The target was the recombination protein NinB from Pseudomonadota.

Target sequence: MRDAIAAKQLWAFLRANWHALAVAGKPLAVTVAEHKAKRSGEQNRLYWALLAEVAESAWVDGRQFSRDAWHAHFAGEFIGFEETPGGHRVPISTTTLSVAEFSTYIERVQQYASEHLGIETCIA

Starting nanobody sequence: QVQLVESGGGLVQAGGSLRLSCAASGSTRFQDRMGWYRQAPGKERELVAAINIIGRTDYADSVKGRFTISRDNAKNTVYLQMNSLKPEDTAVYYCNFRSWFATTNNSGYYEYWGKGTPVTVSS

In silico complex, binder last:
């Protein structure tokens, strides 16, 4: 809840509706929690939609790869790798990126898909 | 074909500074990794600094805190700011650009090297 107008509107809705809903056997539950801005929720959905299209459309050396395989590939190639305790390399998680870094990363993945895989970059 | 054009090298006194630049001409692609390597006479070429597309950097231990790599994606240009130069920094400095590709039948890297720019740090 971001301002006094939104607070007044919530209160007006609760006051107008709580009794009727309770009598109808549909009582309201109200949860109050700290609002946390999710990092790029819309960006994350667009990214995974892009990867799904890559997984369905792209062929590399006569094979298709899963959405998760493409994710690991792009993260490794464009962000980097870290070592496991066993000495293997794994891609750095995209969850470690700032909003700005993630935007740049997605743009690079979109450009790669368009240039090298022939996949449309316009994912609404 | 992509050509890498290096500039900014030369002779400098110990404790001085230089700024190297390397621009790609004719490129239409993002460079996934840009970097600087150096080779002193009689030694192997070694990584000095690298920067990826999102701006994360990697430095050789011998230059940490003295050298700063940066990139300008719009100009396809990488920079190396070299401060507090020492005689052991004397070498030929090479820029390196790298991008990954894959097609239905092939995969690999486009990799480009500059011709090198000499840096001499006098004591």
């Amino acid at each position: 809840m971001r301002d006094a107008i939104a607070a007044k509107q919530l209160w007006a809705f609760l006051r107008a509706n709580w009794h009727a809903l309770a009598v109808a056997g549909k009582p309201l539950a109200v949860t109050v929690a700290e609002h946390k801005a999710k990092r790029s929720g819309e960006q994350n959905r667009l990214y995974w939609a892009l990867l799904a299209e890559v997984a369905e459309s792209a062929w590399v050396d006569g094979r298709q790869f899963s959405r998760d395989a493409w994710h690991a590939h792009f993260a490794g190639e464009f962000i980097g790798f870290e070592e496991t305790p066993g000495g293997h390399r794994v891609p750095i998680s995209t969850t470690t990126l700032s909003v700005a870094e993630f935007s740049t990363y997605i743009e690079r993945v979109q450009q790669y898909a368009s240039e090298h895989l022939g996949i449309e970059t316009c994912i609404a | 074909q992509v050509q890498l054009v290096e500039s900014g090298g030369g002779l400098v006194q110990a404790g001085g500074s230089l700024r190297l630049s390397c621009a790609a001409s004719g490129s239409t692609r993002f460079q996934d990794r840009m970097g600087w390597y150096r080779q002193a006479p009689g030694k192997e070429r070694e990584l000095v600094a690298a920067i990826n597309i999102i701006g994360r950097t990697d430095y050789a231990d011998s230059v940490k805190g003295r050298f700063t790599i940066s990139r300008d994606n719009a100009k396809n240009t990488v920079y190396l700011q070299m401060n507090s130069l020492k005689p052991e920094d004397t070498a030929v400095y090479y820029c390196n650009f790298r991008s990954w590709f894959a097609t239905t039948n092939n995969s690999g890297y486009y990799e480009y090297w500059g011709k090198g720019t000499p840096v001499t740090v006098s004591s």

All complex structures were predicted, and effects on binding were computed from their interfaces rather than measured.

The first design, T28I/A102Q, underperformed the starting nanobody in silico. Binder T28, in CDR1, had made no consistent contact, whereas the backbone of A102, in CDR3, had hydrogen-bonded to target Y112. Glutamine may have crowded that close approach, but the variant could not be placed reliably on the target, and the two substitutions could not be separated.

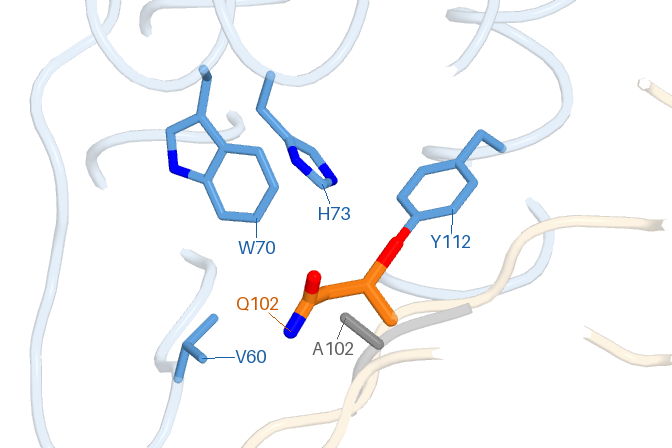
Binder substitution A102Q, with the old side chain in gray, the new one in orange, and target V60, W70, H73 and Y112 in blue. Here and below, any dashes link polar atoms that lie close in one sampled model; the description keeps to bonds found in a majority of the models.

With I54Q/W100T, predicted binding was greatly reduced. Binder I54, in CDR2, had rested against target I79, E101, T104 and Y105, while W100, in CDR3, had lain against target H73, E77 and Y112. No dependable pose emerged. Both substitutions exchanged a hydrophobic side chain for a polar one, probably sacrificing close packing against the target's helices.

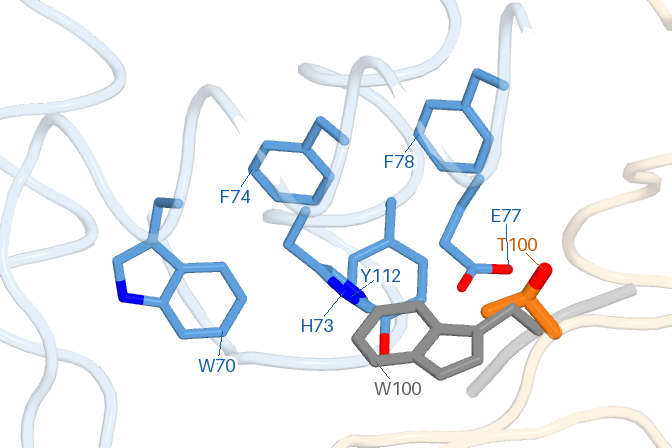
W100T, laid onto the earlier design's pose, with target W70, H73, F74, E77, F78 and Y112.

N52M/I54Q likewise underperformed the starting design by a wide margin. Binder N52, in CDR2, had hydrogen-bonded to the backbone of target I79, a role that the methionine side chain cannot fill. Losing that bond while making position 54 polar may have loosened the loop's hold around I79, although the model was too uncertain to show new contacts.

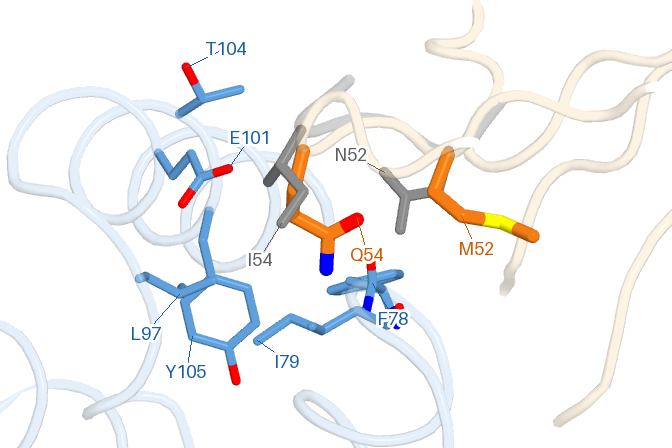
I54Q and N52M, laid onto the earlier design's pose, near target F78, I79, E101 and Y105.

Predicted binding was reduced by I54T/Y109R. Binder Y109, in CDR3, had both leaned against target E77 and hydrogen-bonded to it. Arginine could in principle pair with that glutamate, but no reliable arrangement was found to support this. The accompanying threonine also offered less hydrophobic surface than the isoleucine it replaced.

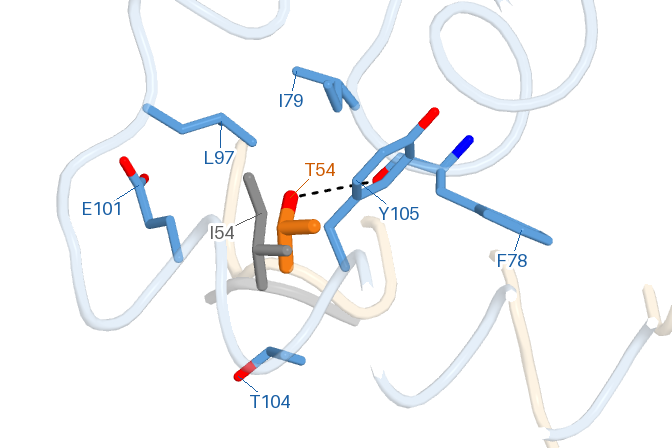
I54T among target F78, I79, L97, E101, T104 and Y105.

The F30W/I54F design underperformed in silico. Binder F30, in CDR1, had sat against target R108 and Q111, and binder I54 against the patch around target I79. Both replacements were hydrophobic but larger, suggesting that shape mattered as well as hydrophobicity. The variant's placement was too doubtful to identify a particular clash.

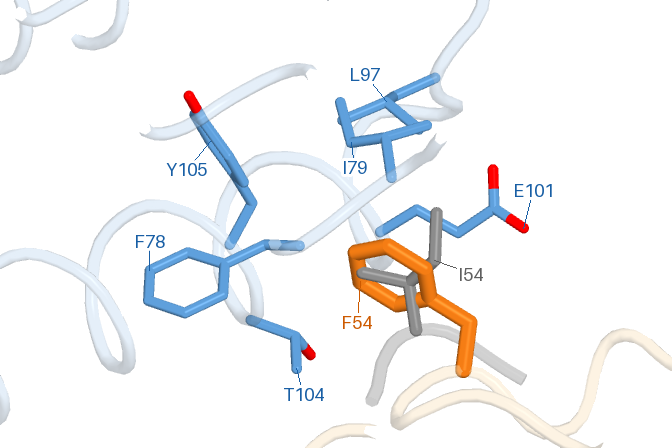
I54F with target F78, I79, L97, E101, T104 and Y105.

F30K/I54D sharply reduced predicted binding and left the binding mode unresolved. In the original arrangement, the lysine would have lain near target R108 and the aspartate near target E101. Each substitution would thus have replaced a packing contact with neighbouring like charges, a plausible source of the loss.

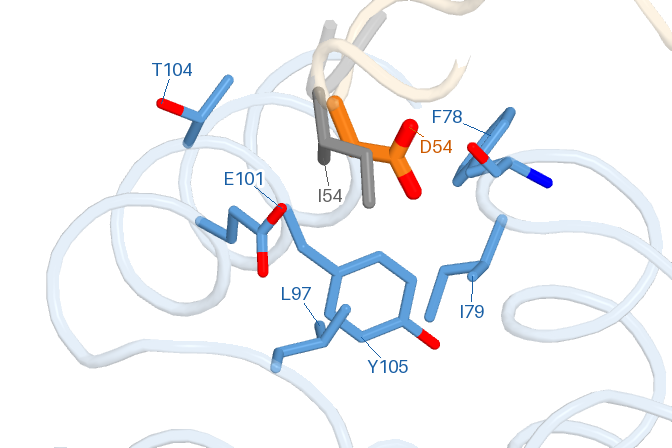
I54D, laid onto the earlier design's pose, beside target I79, E101, T104 and Y105.

Within CDR3, T103V/N105H underperformed the starting design in silico. Binder T103 had only grazed target W59, V60 and D61, and binder N105 had just reached D61. These marginal contacts did not explain the result, and the variant gave no trustworthy pose for comparison.

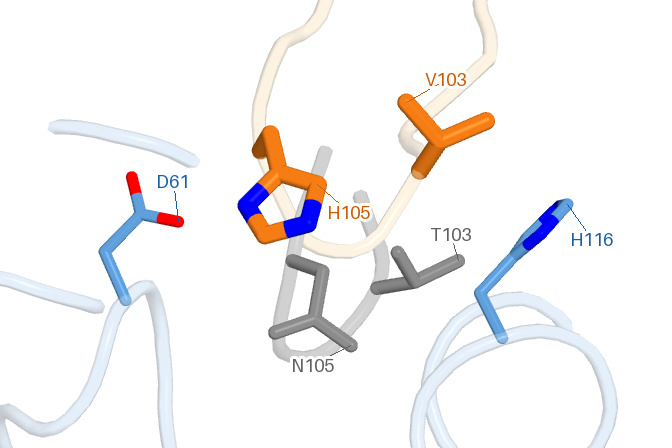
T103V and N105H with target D61 and H116.

For N106D/Y109A, predicted binding was again reduced. The backbone of binder N106 had hydrogen-bonded to target D61. Aspartate could retain such a bond, but would bring negative charge near an acidic partner. Alanine, meanwhile, lacked the ring and hydroxyl that Y109 had presented to target E77. Either effect could have contributed, though the new contacts remained undefined.

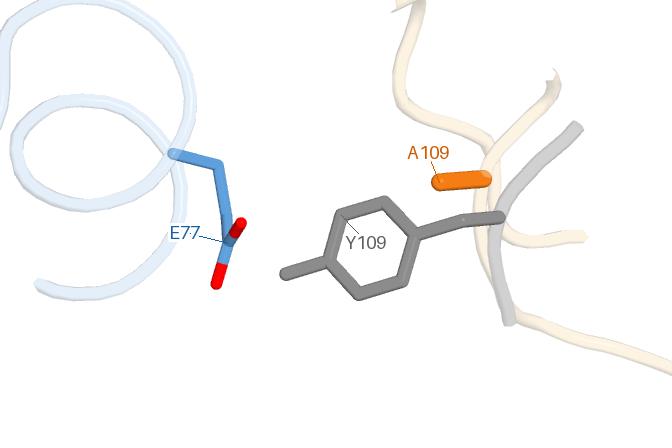
Y109A beside target E77.

N52V/A102V underperformed in silico, so the starting sequence remained the working design. Valine at 52 had no side-chain donor for the backbone of target I79, and a branched residue at 102 may have hindered the binder backbone's approach to target Y112. Without a settled pose, both explanations were tentative.

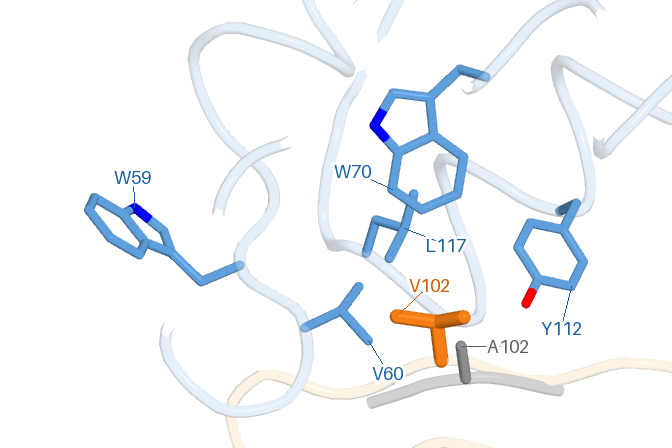
A102V among target W59, V60, W70, Y112 and L117.

With F30M/R56Y, predicted binding was greatly improved. Whereas binder F30 had contacted target R108 and Q111, M30 lay along target T104, E107 and R108, and its backbone hydrogen-bonded to Q111. The flexible methionine may have followed the helix surface better than a rigid ring. In CDR2, R56 had formed a salt bridge with target E101 and a hydrogen bond to the backbone of target T96; Y56 exchanged these for packing against target I79 and I92.

Elsewhere, binder R29, I53 and W100 gained contacts with target E115, Y105 and W70, respectively, while binder I54 lost those with target T104 and Y105. Neither substitution could be credited alone, and both were carried into the new working design.

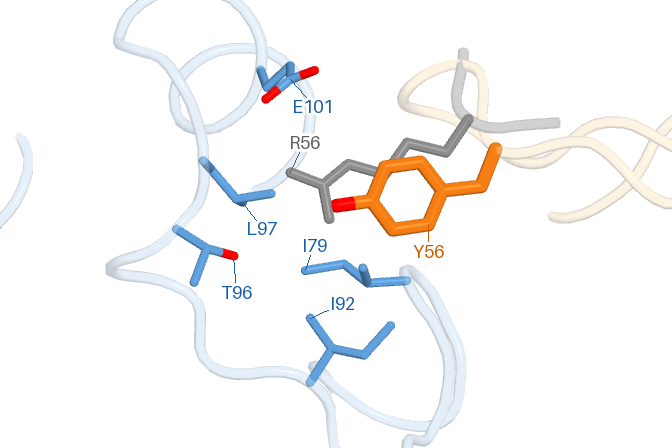
R56Y with target I79, I92, T96, L97 and E101.

Y56R/Y109L markedly underperformed this working design in silico. Restoring arginine removed the aromatic ring that had met target I79 and I92, and leucine could not reproduce the hydrogen bond from binder Y109 to target E77. The complex was not modelled with enough certainty to show which loss mattered more.

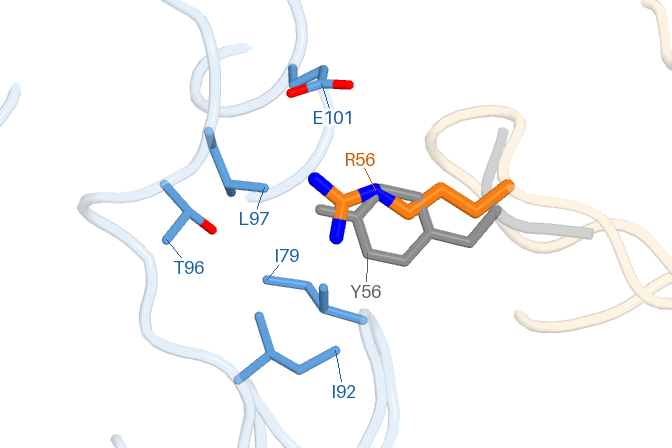
Y56R near target I79, I92, T96, L97 and E101.

Y56R/A102G outperformed the working design in silico and replaced it. Binder R56 kept the contact with target I92, without recovering its original salt bridge. Binder A102 had by then been resting against target V60, whereas G102 formed a backbone hydrogen bond to target Y112. Binder T103 and S107 also gained backbone hydrogen bonds to target D61, although binder W100 lost a contact with target F78.

The small size and conformational freedom of glycine may have let CDR3 settle more closely. Because Y56R appeared in both this design and the preceding one, their opposite outcomes pointed to the partner substitutions, A102G and Y109L.

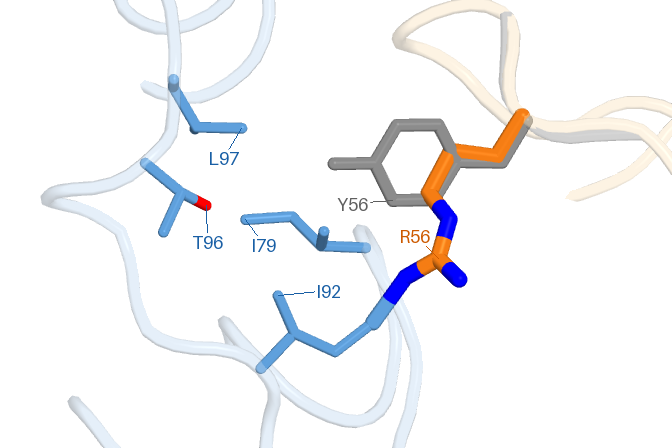
Y56R alongside target I79, I92, T96 and L97.

Predicted binding was greatly reduced by I54L/Y109F, and no convincing pose was obtained. Leucine shifted the branch point of a side chain that had fitted against target I79 and E101. Phenylalanine kept the ring at 109 but lacked the hydroxyl for bonding to target E77. Such a large response to conservative substitutions suggested exacting requirements at one or both positions.

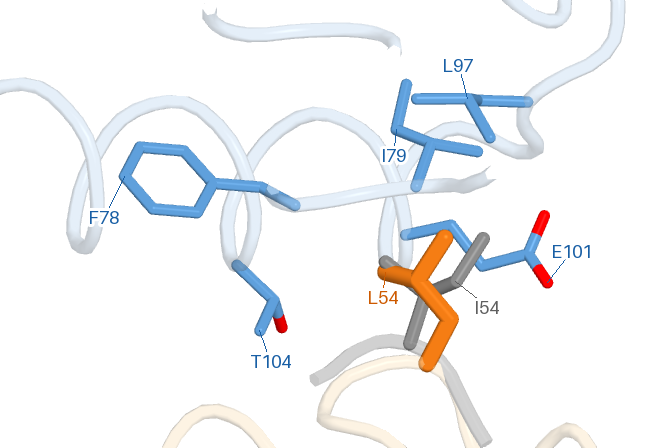
I54L among target F78, I79, L97, E101 and T104.

F101L/Y109E strongly underperformed the working design in silico. Binder L101 made firmer contact with target H116, which F101 had only brushed. However, E109 placed a carboxylate beside target E77, where tyrosine had supplied packing and a hydrogen bond, making repulsion a likely contributor. Binder R29, R56 and W100 also lost their respective packing contacts with target E115, I92 and W70.

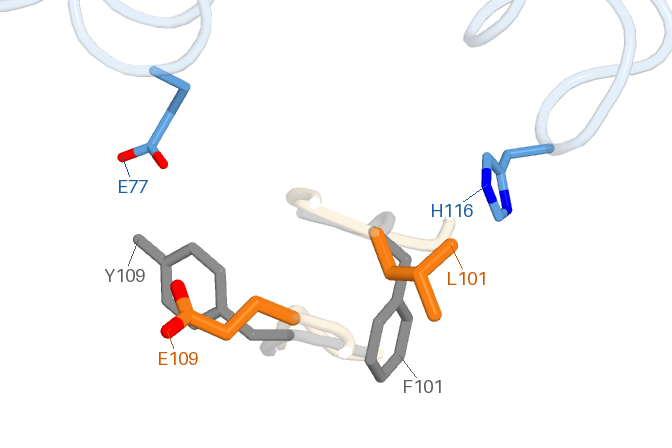
F101L and Y109E with target E77 and H116.

R29S/D32L, in CDR1, substantially reduced predicted binding. Despite lying near the like charge of target R108, binder R29 had contacted target Q111 and formed a salt bridge with target E115; serine merely skimmed target H116. Binder L32 kept the contact that D32 had made with target F78 and added one with target E77, but forfeited the salt bridge to R108.

Neighbouring contacts shifted too. Binder M30 gained packing against target Q111 and Y112 but lost its contact with target T104 and its hydrogen bond to Q111, while target Y105 met binder I54 instead of I53. The added packing apparently did not compensate for the lost polar interactions.

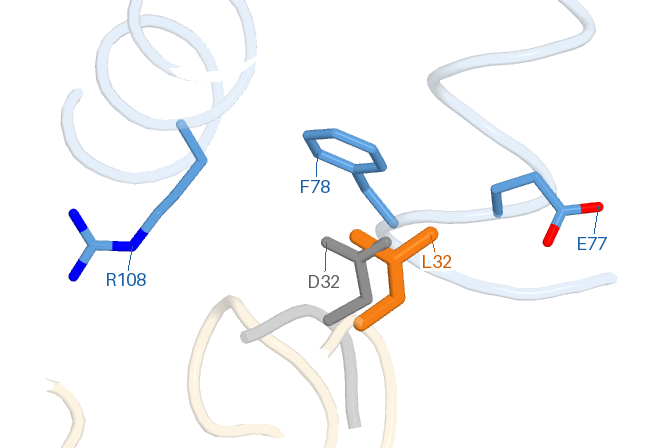
D32L beside target E77, F78 and R108.

The best design overall was the one produced by Y56R/A102G. Since position 56 had reverted to arginine, it differed from the start only by F30M/A102G. Its predicted binding was greatly improved over the start, and its interface was modelled with confidence.

Final sequence: QVQLVESGGGLVQAGGSLRLSCAASGSTRMQDRMGWYRQAPGKERELVAAINIIGRTDYADSVKGRFTISRDNAKNTVYLQMNSLKPEDTAVYYCNFRSWFGTTNNSGYYEYWGKGTPVTVSS

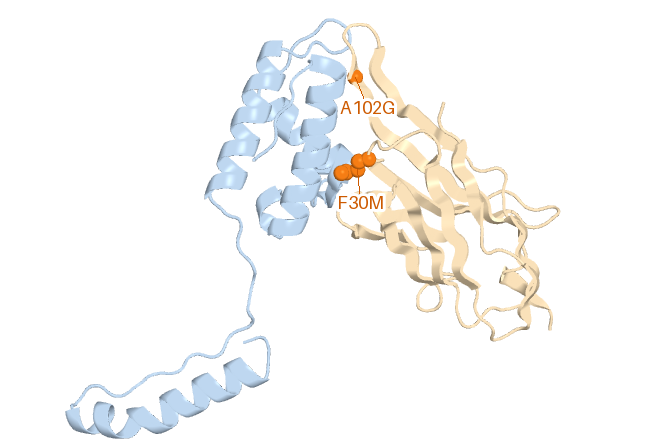
The whole final complex, with the target in pale blue, the binder in pale orange, and the substituted positions F30M and A102G as orange spheres.

Taken together, the predictions favored a binder that combined close packing on the NinB helices with well-placed polar groups. In CDR1, this meant flexible, hydrophobic M30 along target T104, E107 and R108, flanked by R29 and D32 as charge partners for target E115 and R108. In CDR2, it meant the hydrogen-bonding N52 and the branched, hydrophobic I53 and I54 around target F78 and I79. Binder position 56 appeared more permissive, with both arginine and tyrosine occurring in improved designs.

In CDR3, the favored features were the large aromatic W100 against target W70, H73, E77 and Y112, tyrosine at 109 facing target E77, and a minimal residue at 102, followed by backbone hydrogen bonds to the target loop spanning W59 to G62. The predictions argued against bulkier residues at binder position 102, replacement of N52, I54, W100 or Y109, removal of the CDR1 salt bridges, and new acidic side chains near target D61, E77 or E101. Because every design paired two substitutions, these preferences for individual positions remained inferences.